Interviewer: The target is the histidine phosphotransferase ChpT C-terminal domain-containing protein from Paracoccaceae: MYQDRQDLTALIGSRICHDLISPLGAISNGLELLVMSGLAQTPEMDLIAQSIENANSKIRFFRVAYGKASKGATLARGEIASILDDYFRGARLSVVWHPMHELQRREVKLAFLAIQCLESSLP

The starting nanobody, numbered sequentially like the target, is: QVQLQESGGGLVQAGGSLRLSCAKSGRTLTLLGMGWFRQAPGKEREFVAAIKLRNGRTNYADSVKGRFTILRDKGMNTAYLQMNSLEPEDTAVYYCAAALTSDFAESRFIFWGQGTQVTVSS

The two are predicted to dock like this:
């Protein structure tokens, strides 16, 4: 059925994003253990920590934009704003999220895809 | 080396207010989360409040929601806990904690202060 094929594409996106979370989490855990064991804190460690968080920020956004938006699933305003703030930190584009209530995940997905279309059309 | 120092604890009457401060020293690592935990005698340490340092988003334990407010300064070197409408059950040692991630999970808080005593008399 057409709905099953469309769901498969979104399920693949969800699977890819989910599978990337685990290795990034493992790297983050390893860095934390090194810090807790008393390893000297260096600017190189800060760069690694910031790079991991930047990757996580992208994955959080991509999960919403490209992943499955199950019927009835919602996202709270605070979570939506957090994802956008983190994803666009330091970017040329800035995004302000005005809706004050939770939205259905499919609605947020459409908004995130529209934002990406606008982002990719800028010079 | 990142270190955290709490201040502002003390004795207060029920219904009163206190403001706790947590100052970060060390500039090598960029903190992404700061929070407050508390431990009453004979009890497990429990979460109170946390703030994501990059975007200012907050989370609170249900027992303090509406009474406590976590704040950060602009330079992200100090976090505050404004505690209003204090009750005797708020009596505990309060710990400042910080994380290298913006995740509020307790296991992510790897930097801890020494704690400051808050005592609320009835």
């Amino acid at each position: 059925m057409y709905q099953d094929r469309q769901d498969l594409t979104a399920l693949i996106g969800s699977r890819i994003c989910h599978d990337l979370i685990s290795p990034l989490g493992a790297i983050s855990n390893g860095l934390e253990l090194l810090v807790m064991s008393g390893l000297a804190q260096t600017p190189e460690m800060d760069l690694i920590a910031q790079s991991i968080e930047n990757a996580n920020s992208k994955i959080r956004f991509f999960r919403v934009a490209y992943g499955k938006a199950s019927k009835g699933a919602t996202l709270a305003r605070g979570e939506i704003a957090s994802i956008l703030d983190d994803y666009f930190r330091g970017a040329r584009l800035s995004v302000v999220w005005h809706p004050m209530h939770e939205l259905q995940r499919r609605e947020v997905k459409l908004a995130f895809l529209a934002i990406q279309c606008l982002e990719s059309s800028l010079p | 080396q990142v270190q955290l120092q709490e201040s502002g604890g003390g004795l207060v009457q029920a219904g009163g207010s206190l403001r706790l401060s947590c100052a970060k020293s060390g500039r090598t690592l960029t903190l992404l989360g700061m929070g407050w935990f508390r431990q009453a005698p004979g009890k497990e340490r429990e979460f109170v409040a946390a703030i994501k340092l990059r975007n200012g988003r907050t989370n609170y334990a249900d027992s303090v929601k509406g009474r406590f407010t976590i704040l950060r300064d602009k330079g992200m070197n100090t976090a505050y806990l404004q505690m209003n409408s204090l009750e005797p059950e708020d009596t505990a040692v309060y710990y400042c904690a910080a994380a290298l991630t913006s995740d509020f999970a307790e296991s992510r808080f790897i930097f801890w202060g020494q704690g400051t005593q808050v005592t609320v008399s009835s």

Designer: Every structure and binding effect here is computed, with nothing measured.

Interviewer: What does changing the binder's serine 102 to lysine do to affinity?

Designer: It sharply reduces predicted affinity. Ser102, in the CDR3 loop, hydrogen-bonds to target Glu53. Lysine might seem a good partner for that acid, but the mutant has no reliable placement on the target, perhaps because the side chain is too long.

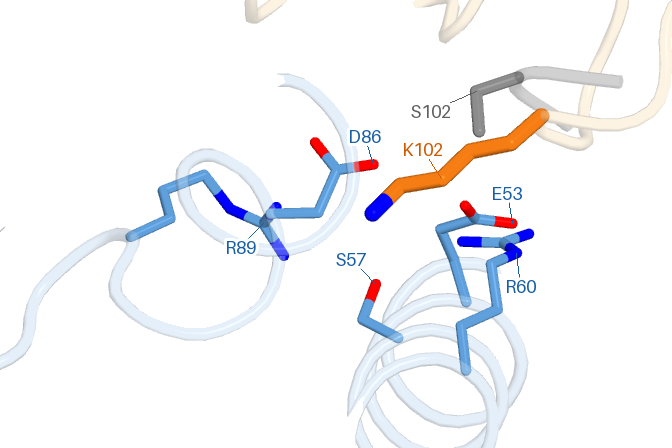
Serine 102 to lysine, overlaid on the earlier pose near target Glu53 and Arg60, with the old side chain gray, the new one orange and target residues blue. Here and below, any dashes link polar atoms that lie close in one sampled model; the text follows the consensus of the predictions, so the two can differ.

Interviewer: Tighter or looser after arginine 57 to isoleucine with leucine 100 to threonine?

Designer: Much looser, in the prediction. Arg57 in CDR2 forms a salt bridge with target Asp85, while Leu100 in CDR3 only grazes target Val35. Isoleucine cannot keep that bridge, but with two edits and no trustworthy structure, neither can be singled out.

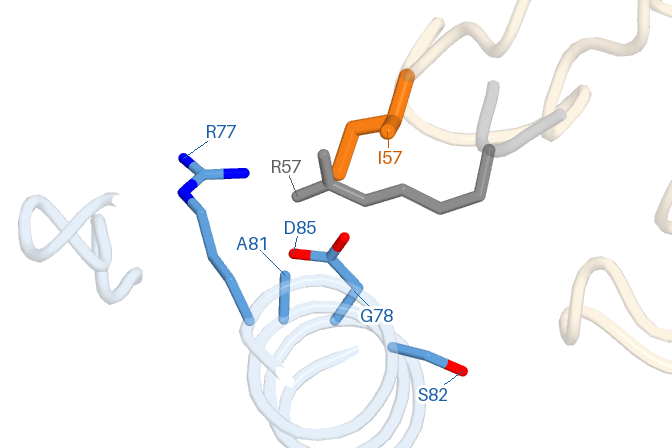
Arginine 57 to isoleucine, with target Arg77, Ser82 and Asp85.

Interviewer: Take leucine 29 to arginine with arginine 108 to serine. Does binding drop?

Designer: Yes, predicted binding drops steeply. Leu29 in CDR1 rests against target Gln41, Met45 and Asp46. Arg108 in CDR3 hydrogen-bonds to target Asn29 and pairs with Glu32. The mutant's position is uncertain, and either disrupted packing or the missing salt bridge could be responsible.

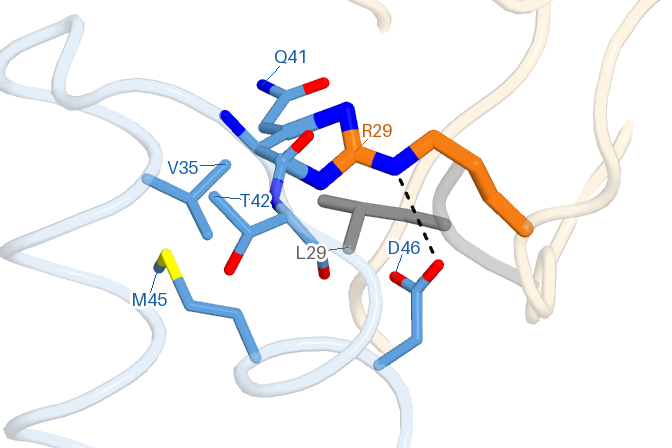
Leucine 29 to arginine, with target Gln41, Met45 and Asp46.

Interviewer: What does threonine 101 to arginine do to affinity?

Designer: It raises predicted affinity, making this the best design so far. Thr101 in CDR3 hardly reaches the target. Arginine lies against target Ser28 and Glu32, hydrogen-bonds to Asn29 and forms a salt bridge with Glu32. That apparently outweighs the loss of hydrogen bonds from binder Asn55 to target Asp86 and from binder Ser102 to target Glu53.

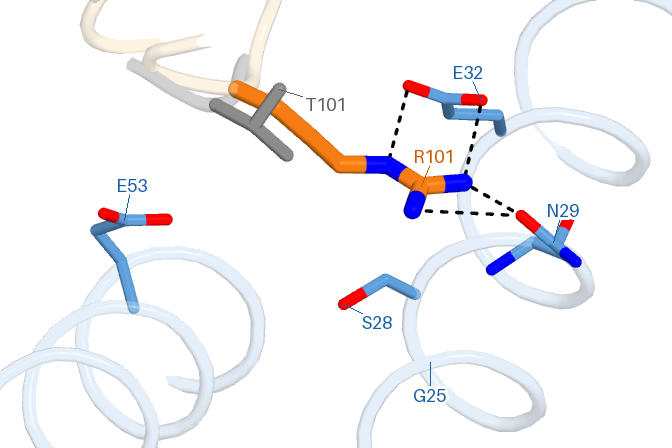
Threonine 101 to arginine, with target Ser28, Asn29 and Glu32.

Interviewer: Keeping Arg101, is binding tighter or looser after leucine 29 to phenylalanine and threonine 30 to arginine?

Designer: Far looser, as modelled, with no dependable bound arrangement. Leu29 sits among target Val35, Gln41, Met45 and Asp46, while Thr30 hydrogen-bonds to that aspartate through both backbone and side chain. Larger residues may not fit this stretch of CDR1.

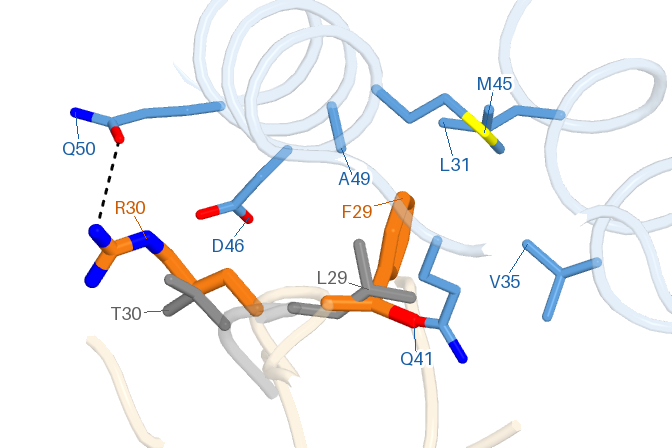
Leucine 29 to phenylalanine and threonine 30 to arginine, with target Val35, Met45 and Asp46.

Interviewer: Judge leucine 32 to phenylalanine with leucine 100 to phenylalanine. Does binding fall?

Designer: Yes, computed binding falls a long way. In CDR1, Leu32 touches target Glu53, and Phe32 adds Ala49 and Gln50. Phe100 goes beyond leucine's glancing contact to meet target Leu31, Glu32, Val35 and Ala49, and hydrogen bonds appear elsewhere. However, binder Leu29 loses target Gln41, Met45 and Asp46. The rings may gain their contacts at the cost of displacing CDR1.

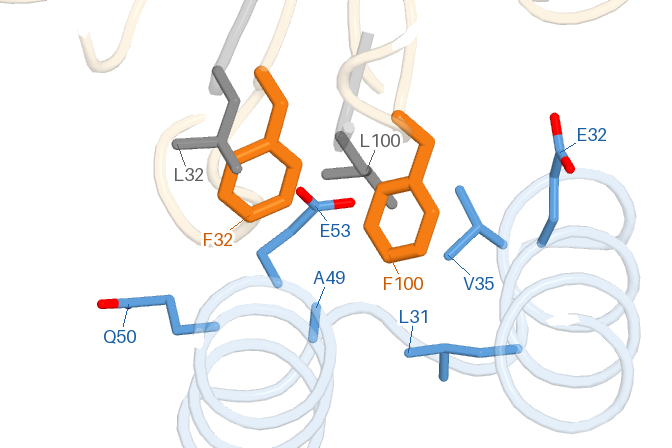
Leucines 32 and 100 to phenylalanine, with target Leu31, Val35, Ala49 and Glu53.

Interviewer: How does arginine 108 to asparagine affect affinity?

Designer: It greatly lowers the expected affinity, and the binder cannot be placed with confidence. Short, neutral asparagine cannot reproduce the salt bridge to target Glu32. Binder Arg101 pairs with the same glutamate, but seemingly cannot compensate.

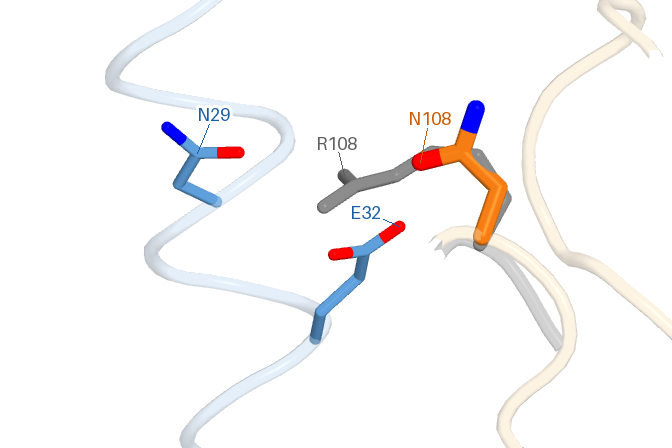
Arginine 108 to asparagine, with target Asn29 and Glu32.

Interviewer: Tighter or looser with threonine 28 to aspartate and arginine 57 to glutamate?

Designer: Predicted binding is much looser. Thr28 in CDR1 lies along target Gln41, Thr42 and Pro43, and Arg57 now leans on target Ser82. No clear complex emerges, though adding negative charges against an acid-rich surface plausibly causes repulsion.

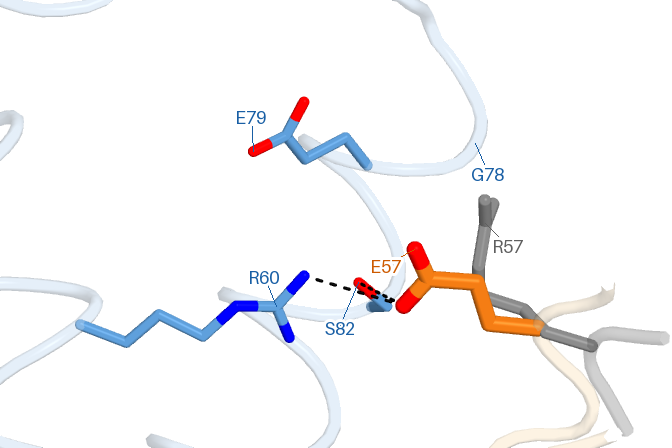
Arginine 57 to glutamate, with target Gly78, Glu79 and Ser82.

Interviewer: Consider arginine 108 to proline. Does binding drop?

Designer: Yes, heavily, in a prediction that leaves the binding geometry unresolved. Proline may distort the loop, but the simpler inference is the one it shares with asparagine: neither offers target Glu32 a positive charge.

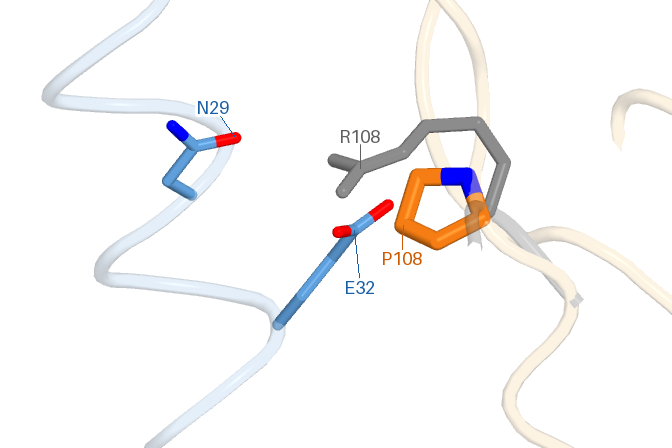
Arginine 108 to proline, overlaid on the earlier pose near target Asn29 and Glu32.

Interviewer: What happens to affinity with threonine 30 to glutamine?

Designer: Modelled affinity plunges, with no convincing fit to the target. Thr30 hydrogen-bonds to target Asp46 and touches Gln50. Glutamine is also polar, but its amide sits farther from the backbone and probably cannot reproduce that close geometry.

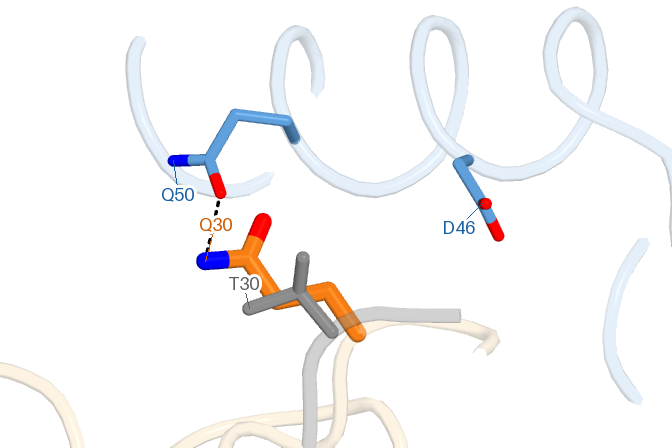
Threonine 30 to glutamine, with target Asp46 and Gln50.

Interviewer: Tighter or looser after threonine 30 to leucine and isoleucine 110 to arginine?

Designer: Far looser, by prediction. Leucine lacks the hydroxyl that bonds to target Asp46. Ile110 in CDR3 nestles against target Glu32, Val35 and Met36, a partly greasy patch that may not suit arginine. Without a credible structure, either edit remains suspect.

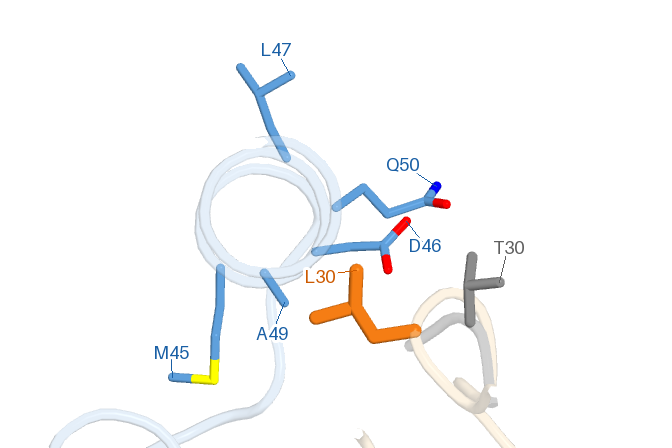
Threonine 30 to leucine, overlaid on the earlier pose near target Asp46, Ala49 and Gln50.

Interviewer: Judge leucine 32 to tyrosine. Does binding drop?

Designer: No, predicted binding climbs, and Tyr32 joins Arg101 in the best design so far. Tyrosine keeps leucine's contact with target Glu53 and adds Ala49, so the ring probably covers the helix better. Binder Asn55 and Ser102 regain their hydrogen bonds to target Asp86 and Glu53, although binder Thr30 and Arg101 lose their packing against target Gln50 and Glu32. A ring evidently can fit here, so the double phenylalanine mutant may suffer from Phe100 or from lacking tyrosine's hydroxyl.

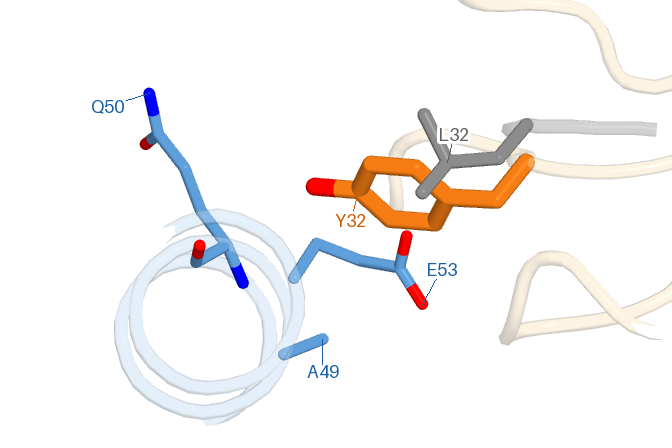
Leucine 32 to tyrosine, with target Ala49, Gln50 and Glu53.

Interviewer: What do threonine 30 to asparagine and phenylalanine 111 to tyrosine do to affinity?

Designer: They cut computed affinity severely and leave the binder's placement in doubt. Asparagine may upset the hydrogen bonds to target Asp46, while tyrosine adds a polar group where Phe111 in CDR3 meets target Val35. Their effects cannot be separated.

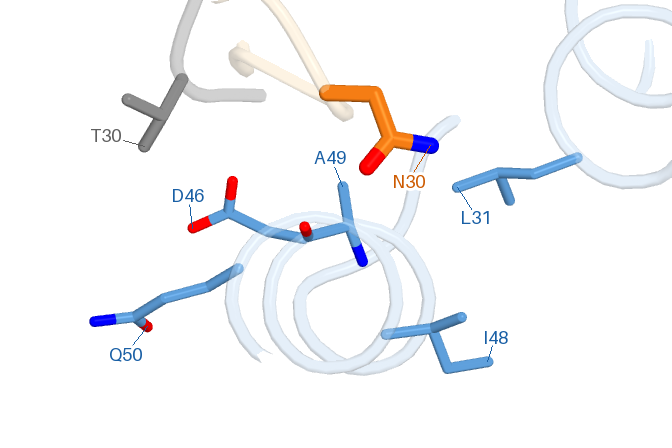
Threonine 30 to asparagine, overlaid on the earlier pose near target Asp46, Ala49 and Gln50.

Interviewer: Tighter or looser with methionine 34 to valine and serine 102 to threonine?

Designer: Much looser is the prediction, with no well-defined complex. Ser102 bonds to target Glu53 through backbone and side chain, and threonine's extra methyl might crowd that arrangement. Met34 in CDR1 has no consistent contact with the target, so contacts cannot explain any part it plays.

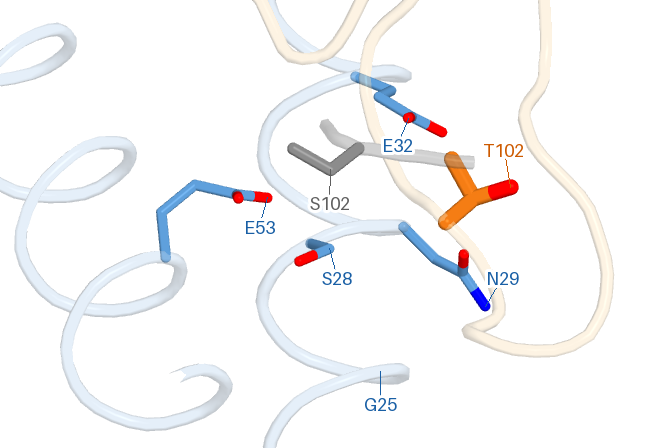
Serine 102 to threonine, overlaid on the earlier pose near target Ser28, Asn29 and Glu53.

Interviewer: Take arginine 57 to tyrosine with arginine 101 back to threonine. Does binding drop?

Designer: No, modelled binding improves, and both edits are kept. Where Arg57 touches target Ser82, Tyr57 spreads across Gly78, Glu79 and Ser82. Binder Asn55 gains hydrogen bonds to that serine, and binder Tyr32 reaches target Gln50. Thr101 gives up arginine's bonds to target Asn29 and Glu32 and only brushes the surface. Better seating of CDR2 may explain the gain, but no mutant isolates Tyr57.

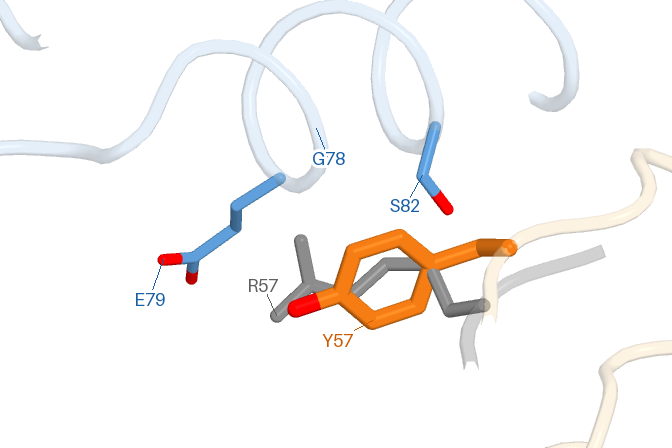
Arginine 57 to tyrosine, with target Gly78, Glu79 and Ser82.

Interviewer: Which design is best overall?

Designer: That one, which differs from the start by leucine 32 to tyrosine and arginine 57 to tyrosine. It is predicted to bind far better than the starting nanobody, with moderate confidence in its interface. Its sequence is: QVQLQESGGGLVQAGGSLRLSCAKSGRTLTLYGMGWFRQAPGKEREFVAAIKLRNGYTNYADSVKGRFTILRDKGMNTAYLQMNSLEPEDTAVYYCAAALTSDFAESRFIFWGQGTQVTVSS

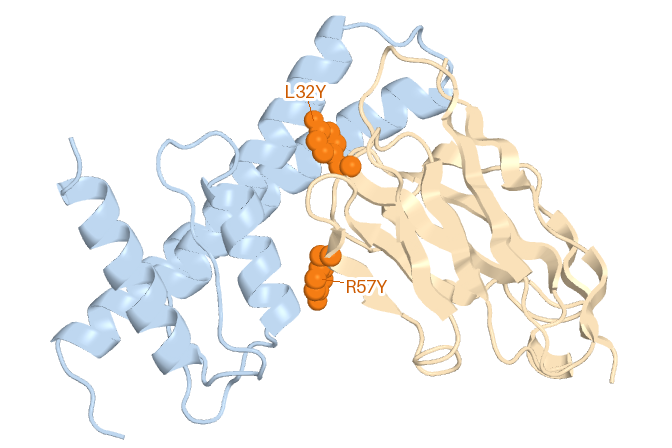
The final complex, with the target pale blue, the binder pale orange, and binder Tyr32 and Tyr57 as orange spheres.

Interviewer: So what does this target want from a binder?

Designer: The predictions favor well-fitted partners for its acidic residues. Single edits support threonine at binder position 30 for target Asp46, serine at 102 for target Glu53, and arginine at 108 for target Glu32. Arginine at 101 helps the starting design, though the best one does without it.

They also favor tyrosine against the target's helices, at binder position 32 and, less certainly, 57. Every improved design keeps the binder's hydrophobic Leu29, Ile110 and Phe111 by the target's Val35, Met36 and Met45 patch, although those positions change only in paired edits.

They argue against longer side chains at binder positions 30 and 102, removing the charge at 108, acids at both 28 and 57, and phenylalanines at both 32 and 100. Extra contacts seem to help only while CDR1 stays seated on the target.